# Nanobody mutations against a Kurthia DUF2508 protein

The target is a DUF2508 domain-containing protein from Kurthia, or possibly one domain of it. The site is a mostly helical surface that mixes acidic, polar and hydrophobic side chains.

Target sequence: MLEKFKVEDAQKAQWLYDSAEDTLAEIQTFLKAGHYAAAEIATEELHDNINQIRMLSKAKKDHDRLVRLAKSLKDKNIQAEVISCTSTHSI

Starting nanobody (VHH, 117 residues): QVQLQESGGGLVQAGGSLRLSCAASGSVSIIHSVGWYRQAPGKQRELVAVITERGIFIADSVKGRFTISRDNAKNTVYLQMDSLRPEDTAVYYCNAFLRGSGGEQYWGQGTQVTVSS

The two are predicted to dock like this:
């Protein structure tokens, strides 16, 4: 979990993973019981969970690129700071 | 073993209202989703409503009369039943999935709802 996501996102990512696993099992139960409308609603929820996980993973990848760029600029004796996409943590 | 506790059933006149509650008894696990089911004598159990983390399903037979909601602070799900009809008479059961249980289902013992004409 920690290597795939930013530290501040780790708890949210875990919540989304756990919710996705639970929702997947619920879809199976609704399908087996013939409750197809309920299964459809659960499928939409699963899609949203996975999409949010993907967005957090992208934010980590983007952050890591900025960190590598800042390190490269600092090694050339140039002052630089990595700006997080959630700059509320700069304080 | 974890048991769900339904409450709020009883006898009510047609056109009246009841609110059922589903809470986990003896459990610290958070309710993830709840389905409300009902079974009238001699009939098959039927799904009435579902609430997931972000989604709600209401069966056509009760749409516009029943609503489902949750209170995460109390780890409780509610079924609000308005404009009750004699055909709503049944034992109502909650079925819950708990967070982190890997899809394990938990059932309540049921609560009787009787709607007199």
């Amino acid at each position: 979990m920690l290597e795939k996501f930013k530290v501040e996102d780790a708890q949210k990512a875990q919540w989304l993973y756990d919710s996705a696993e639970d929702t997947l099992a619920e879809i199976q139960t609704f399908l087996k019981a013939g409750h197809y409308a309920a299964a459809e609603i659960a499928t939409e929820e699963l899609h949203d969970n996975i999409n949010q996980i993907r967005m957090l993973s992208k934010a980590k990848k983007d952050h890591d690129r900025l960190v590598r760029l800042a390190k490269s600029l600092k090694d050339k004796n140039i002052q630089a700071e990595v700006i997080s996409c959630t700059s509320t943590h700069s304080i | 073993q974890v048991q769900l506790q339904e409450s709020g059933g009883g006898l009510v006149q047609a056109g009246g209202s009841l609110r059922l509650s589903c809470a986990a008894s003896g459990s610290v696990s958070i309710i993830h989703s709840v389905g409300w089911y009902r079974q009238a004598p001699g009939k098959q159990r039927e799904l009435v409503a579902v609430i997931t983390e972000r989604g709600i399903f209401i069966a056509d037979s009760v749409k516009g009369r029943f609503t489902i909601s949750r209170d995460n602070a109390k780890n409780t799900v509610y079924l609000q039943m308005d404009s009750l009809r004699p055909e709503d008479t049944a034992v109502y059961y909650c079925n819950a999935f708990l967070r982190g249980s890997g899809g394990e289902q938990y059932w309540g013992q049921g609560t009787q709802v009787t709607v007199s004409s």

Numbering is sequential along each chain and follows no antibody scheme. The site spans the target's Trp15 to Phe30, His35 in a loop, and Ala37 to Glu45. The structures are model-generated, and every binding effect is predicted from them, not measured. Each design is compared with the baseline, the best design so far, beginning with the starting nanobody.

## Design 1: F57W + G103Q

F57W + G103Q is computed to be strongly unfavorable. In the baseline, CDR2 Phe57 rests on the target's Ala37 and Ala38, while CDR3 Gly103 grazes its Asp22 and Ala25. The variant has no reliable pose. Both mutations add bulk, so crowding is plausible, but either could be responsible.

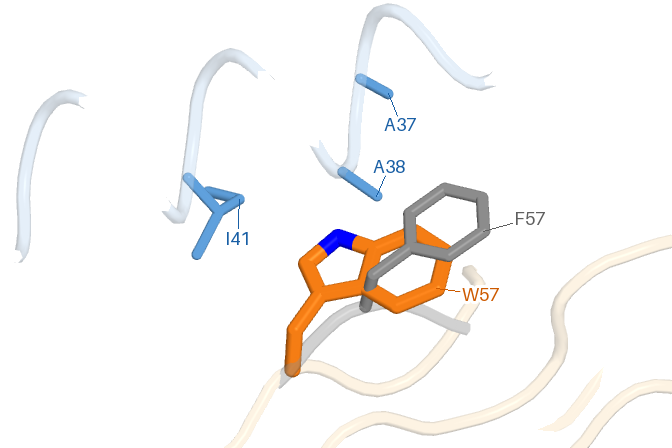
F57W beside the target's Ala37, Ala38 and Ile41, with the old side chain gray, the new one orange and target residues blue. Throughout, dashed lines are the polar contacts of just the one model drawn; the discussion ignores those that don't recur across predictions.

## Design 2: I56V

I56V leaves the modelled interaction essentially unchanged. This CDR2 side chain only brushes the target's Ile41, as either isoleucine or valine, so the missing carbon probably contributed little. Ile56 stays.

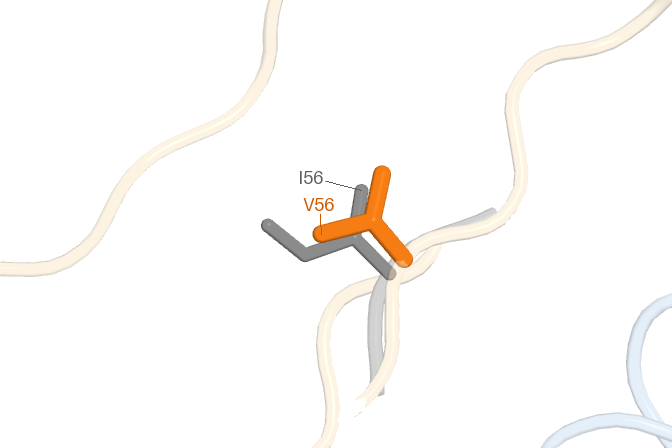
I56V, with no target residue near enough to be drawn.

## Design 3: F97A + G102D

With F97A + G102D, the modelled interaction gets much weaker. CDR3 Phe97 originally lies against the target's Glu26 and Thr29, and Gly102 skims its Asp22 and Ala25. The variant cannot be placed confidently. Removing the ring or bringing a negative charge near Asp22 could each explain the loss.

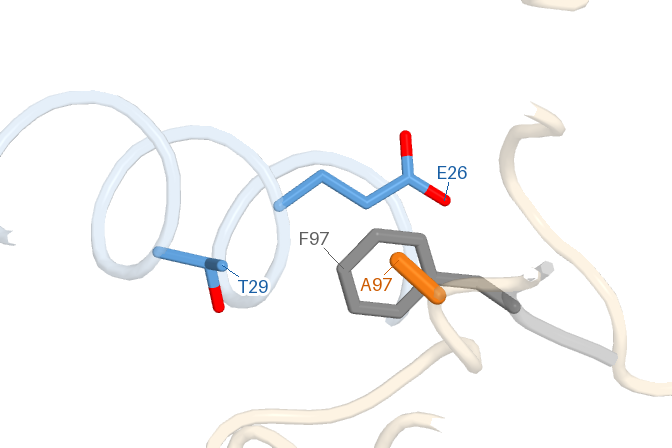
F97A laid onto the baseline pose, with the target's Glu26 and Thr29.

## Design 4: R99H

R99H is expected to help, and becomes the baseline. CDR3 Arg99 packs against the target's Trp15 and hydrogen-bonds to its backbone. His99 gives up that bond but sits against Trp15, Asp18 and Ser19, bonding to Ser19. A compact polar ring seems to suit this patch better than a long, flexible cation.

CDR1 also adjusts: Ile30 reaches the target's Trp15, and His32 trades hydrogen bonds with the target's Ser19 and Glu26 for one with Thr23.

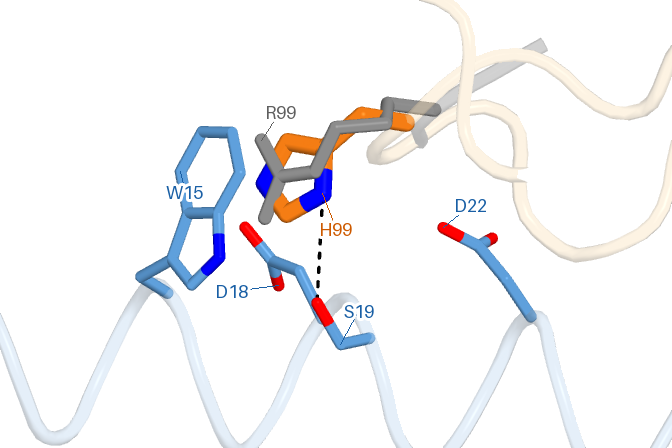
R99H among the target's Trp15, Asp18, Ser19 and Asp22.

## Design 5: S33Y

S33Y is expected to hurt badly. CDR1 Ser33 hydrogen-bonds to the target's Glu26, whereas the tyrosine variant yields no dependable pose. Both side chains carry a hydroxyl, but tyrosine holds it beyond a large ring that probably does not fit here.

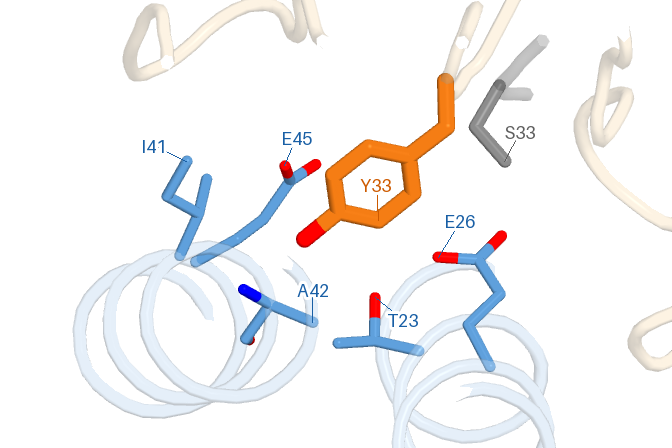
S33Y with the target's Thr23, Glu26, Ile41, Ala42 and Glu45.

## Design 6: F57I

The modelled interaction gets weaker with F57I. Ile57 touches the same target residues as Phe57 now does, Ala37, Ala38 and Ile41, so those contacts do not explain the drop. Hydrogen bonds shift elsewhere: the binder's Glu53 loses the target's Trp15 and Ser19, while CDR1 His32 exchanges Thr23 for Glu26 and Glu45.

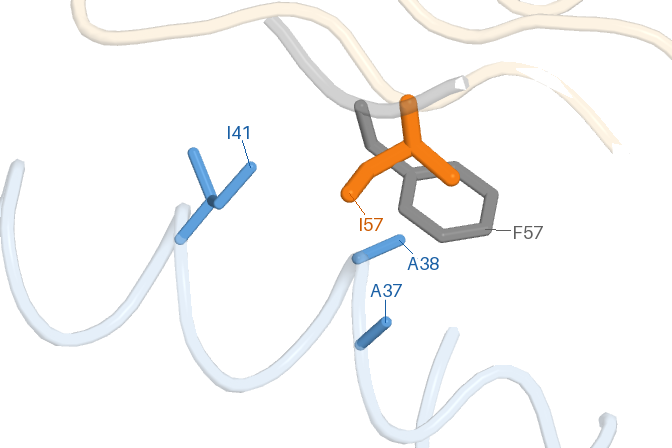
F57I against the target's Ala37, Ala38 and Ile41.

## Design 7: F57L

F57L is computed to be roughly neutral, and Phe57 stays. Leucine keeps the packing on the target's Ala37, Ala38 and Ile41, although the binder's Arg54 loses its backbone hydrogen bond to the target's Glu45. This hydrophobic patch apparently does not need a ring. Isoleucine branches closer to the backbone than leucine or phenylalanine, which may make it the poorer fit.

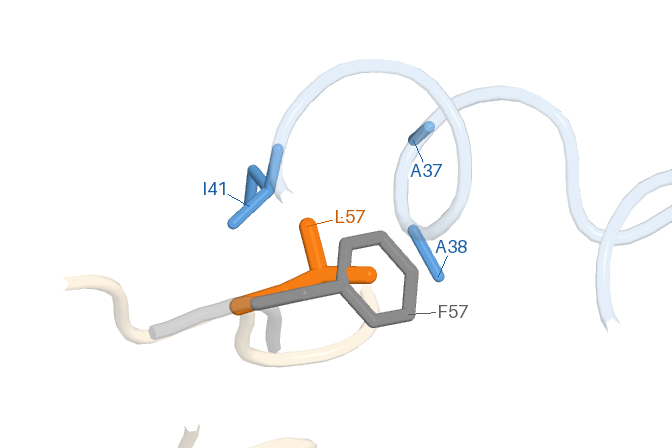
F57L against the target's Ala37, Ala38 and Ile41.

## Design 8: V50W + T52N

V50W + T52N is computed to be favorable, and both CDR2 mutations enter the baseline. Val50 reaches only the target's Phe30. Trp50 spreads across Glu26, Phe30, Ile41 and Ala42 and hydrogen-bonds to Glu26, a good match for an indole's broad face and NH donor. Asn52 leans on the target's Glu45 without the hydrogen bond Thr52 made.

Meanwhile, the binder's His32 regains its bond to Glu26, and Arg54 loses bonds to the target's Asn49 and Glu45 backbone. Tryptophan is a plausible source of the gain, but it is not tested alone.

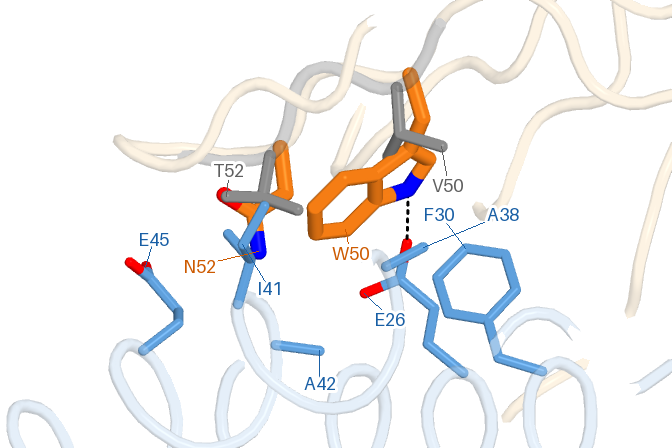
V50W + T52N with the target's Glu26, Phe30, Ala38, Ile41, Ala42 and Glu45.

## Design 9: W50K + H99N

For W50K + H99N, the computed effect is very unfavorable. No convincing pose remains. The binder loses both the indole covering the target's Phe30, Ile41 and Ala42 and the imidazole against its Trp15, Asp18 and Ser19. Lysine could in principle pair with the target's Glu26, but neither replacement offers a comparable flat surface. Their separate costs are unknown.

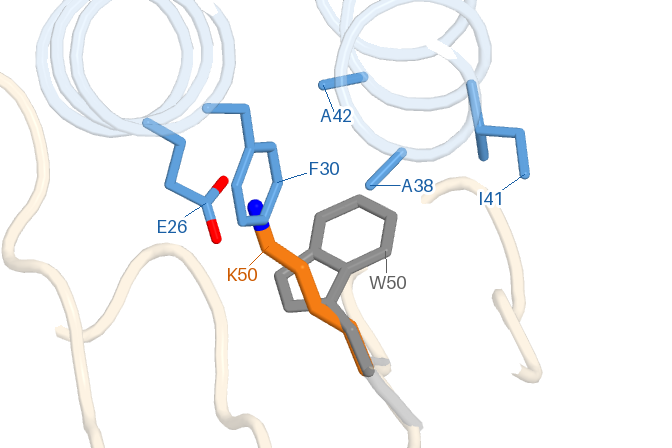
W50K laid onto the baseline pose, with the target's Glu26, Phe30, Ala38, Ile41 and Ala42.

## Design 10: G55A + G100A

G55A + G100A makes no clear difference to the modelled interaction, and both glycines stay. CDR2 Ala55, like glycine, has only marginal contact with the target's Ile41 and Glu45. CDR3 Ala100 keeps the backbone hydrogen bond to the target's Asp22 and adds packing on Asp18. The binder's Leu47 picks up the target's Phe30 while Trp50 loses Ile41, so small changes may cancel.

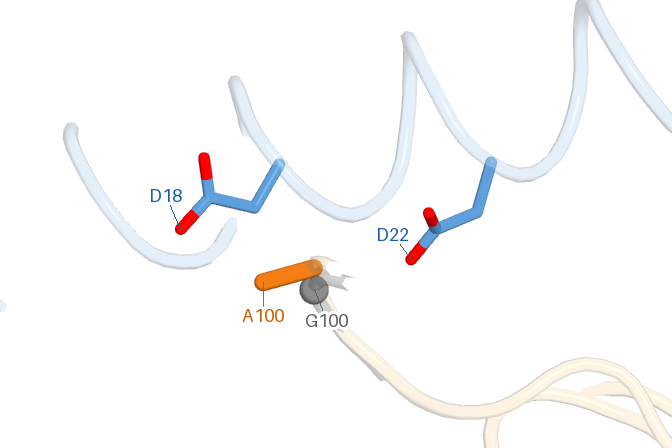
G100A beside the target's Asp18 and Asp22.

## Design 11: N52Q + F97Y

The modelled interaction gets stronger with N52Q + F97Y, which becomes the baseline. The longer CDR2 Gln52 still lies against the target's Glu45 and now reaches Thr23 with a hydrogen bond. CDR3 Tyr97 preserves the ring's packing on the target's Ala25 and Glu26 and adds a bond to Thr29. Each gains a polar partner without giving up packing, so either or both may contribute.

Elsewhere, the backbones of the binder's Gly55 and Gly103 bond to the target's Glu45 and Asp22, respectively, and His99 recovers its bond to Ser19. The binder's His32, Glu53 and Gln105 lose hydrogen bonds.

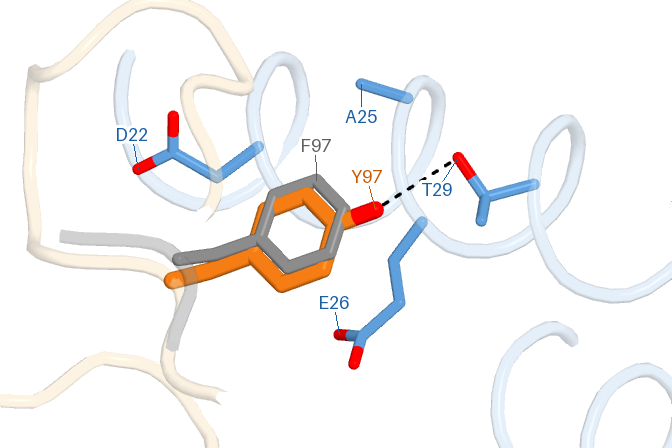
F97Y with the target's Asp22, Ala25, Glu26 and Thr29.

## Design 12: H99V

H99V is expected to hurt. Val99 in CDR3 still touches the target's Trp15, but loses histidine's packing on Asp18 and Ser19 and its hydrogen bond to Ser19. As with arginine earlier, contact confined to Trp15 appears to serve less well than covering the polar neighbors too.

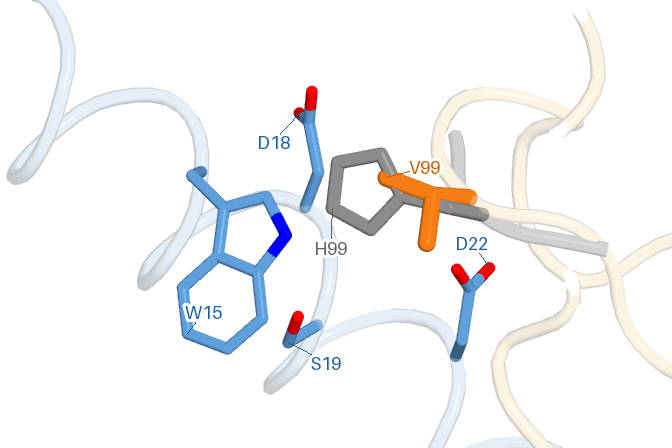
H99V among the target's Trp15, Asp18, Ser19 and Asp22.

## Design 13: S33T + H99F

S33T + H99F is computed to be highly unfavorable. The model finds no trustworthy pose. Threonine adds a methyl where CDR1 Ser33 bonds to the target's Glu26, and phenylalanine cannot reproduce the bond from CDR3 His99 to the target's Ser19. Crowding and lost polarity are both possible causes.

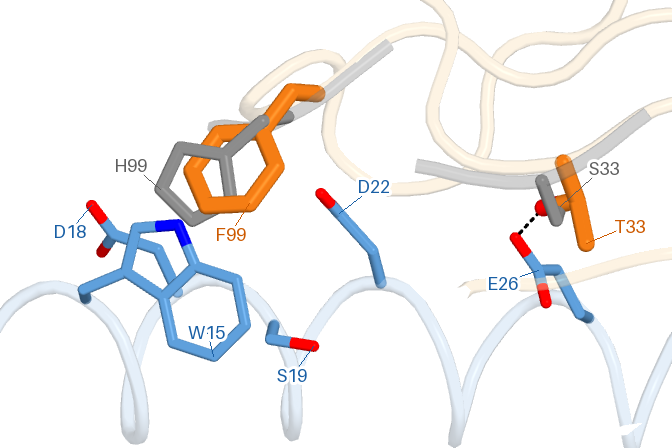
S33T + H99F with the target's Trp15, Asp18, Ser19, Asp22 and Glu26.

## Design 14: I30W + H32Y

I30W + H32Y makes the modelled interaction far weaker. In CDR1, Trp30 meets the target's Trp15 just as Ile30 does. Tyr32 retains histidine's packing on the target's Ser19 and Asp22 and its hydrogen bond to Thr23, and even adds one to the Ser19 backbone. The contacts do not account for the result, though the larger rings might strain the loop.

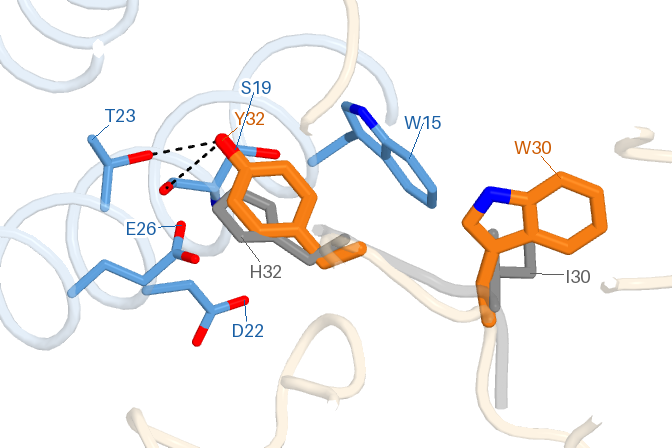
I30W + H32Y with the target's Trp15, Ser19, Asp22, Thr23 and Glu26.

## Design 15: S33T + Q52P

S33T + Q52P is expected to hurt severely. CDR1 Thr33 keeps serine's hydrogen bond to the target's Glu26 and adds packing there. Pro52 stays against the target's Glu45 but loses glutamine's bond to Thr23. The bonds from the binder's His32 to Thr23 and from its Gly55 backbone to Glu45 also disappear. Proline may distort CDR2, but S33T has now appeared in two poor designs and cannot be cleared.

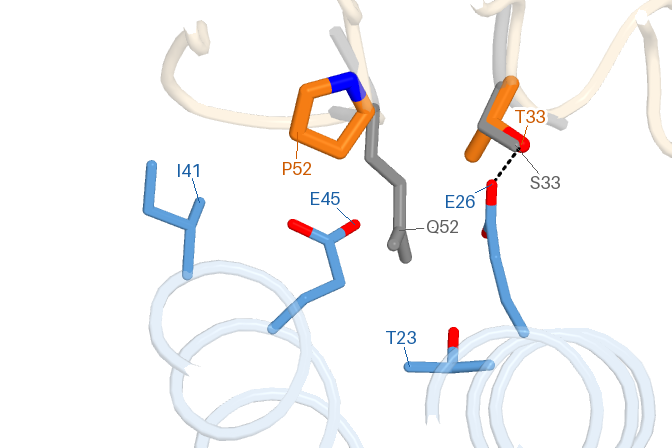
S33T + Q52P with the target's Thr23, Glu26, Ile41 and Glu45.

## Design 16: I30P + S33R

The CDR1 pair I30P + S33R is computed to be strongly unfavorable. Pro30 keeps isoleucine's contact with the target's Trp15. Where serine bonds only to the target's Glu26, Arg33 forms salt bridges with Glu26 and Glu45, bonds to Thr23, and packs against Phe30 and Ala42 as well.

However, the binder's Trp50 loses the target's Ile41 and Ala42, and His32 loses its bond to Thr23. Arginine may be displacing useful neighbors, or proline may be reshaping the loop.

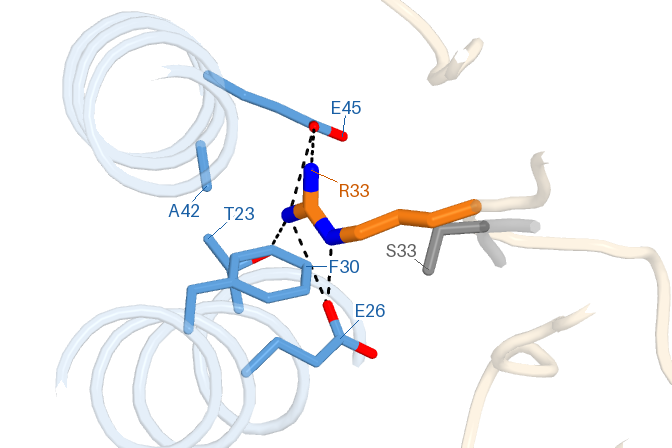
S33R with the target's Thr23, Glu26, Phe30, Ala42 and Glu45.

## What this target wants from a binder

The best design overall is design 11, carrying V50W + T52Q + F97Y + R99H relative to the start. Its predicted binding is far better than the starting nanobody's, with moderate confidence in the interface.

Final sequence: QVQLQESGGGLVQAGGSLRLSCAASGSVSIIHSVGWYRQAPGKQRELVAWIQERGIFIADSVKGRFTISRDNAKNTVYLQMDSLRPEDTAVYYCNAYLHGSGGEQYWGQGTQVTVSS

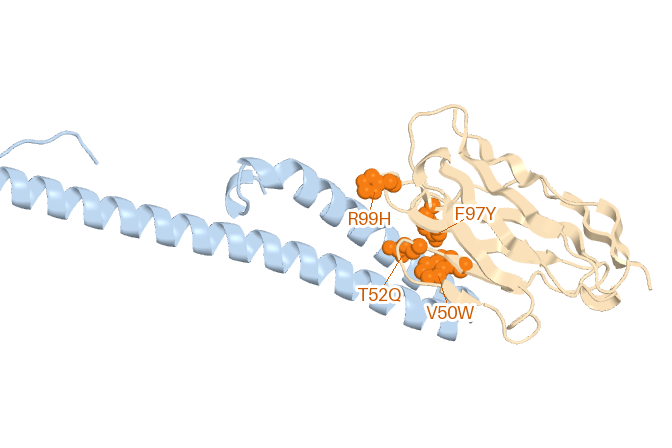
The final complex, with the target pale blue, the binder pale orange and the side chains that differ from the start as orange spheres.

The predictions favor rings that can both pack and hydrogen-bond. The binder's Trp50 covers the target's Phe30, Ile41 and Ala42 while bonding to Glu26, Tyr97 lies on Ala25 and Glu26 while bonding to Thr29, and His99 spans Trp15, Asp18 and Ser19. The binder's Gln52 supplies a long, neutral amide between the target's Thr23 and Glu45. Only His99 is supported by single mutations; the others arrive in pairs.

At binder position 57, the predictions favor phenylalanine or leucine against the target's Ala37, Ala38 and Ile41. They also favor keeping the small Ser33 beside the target's Glu26, leaving Ile30 and His32 in place, and retaining the CDR3 glycines whose backbones bond to the target's Asp22, although alanine appears tolerated at position 100.

The clearest substitutions to avoid are tyrosine at 33, isoleucine at 57 and valine at 99. Paired mutations also caution against proline at 30 or 52, larger CDR1 side chains, and removing the rings at 50 or 97. Even on this acidic surface, added salt bridges do not guarantee stronger predicted binding.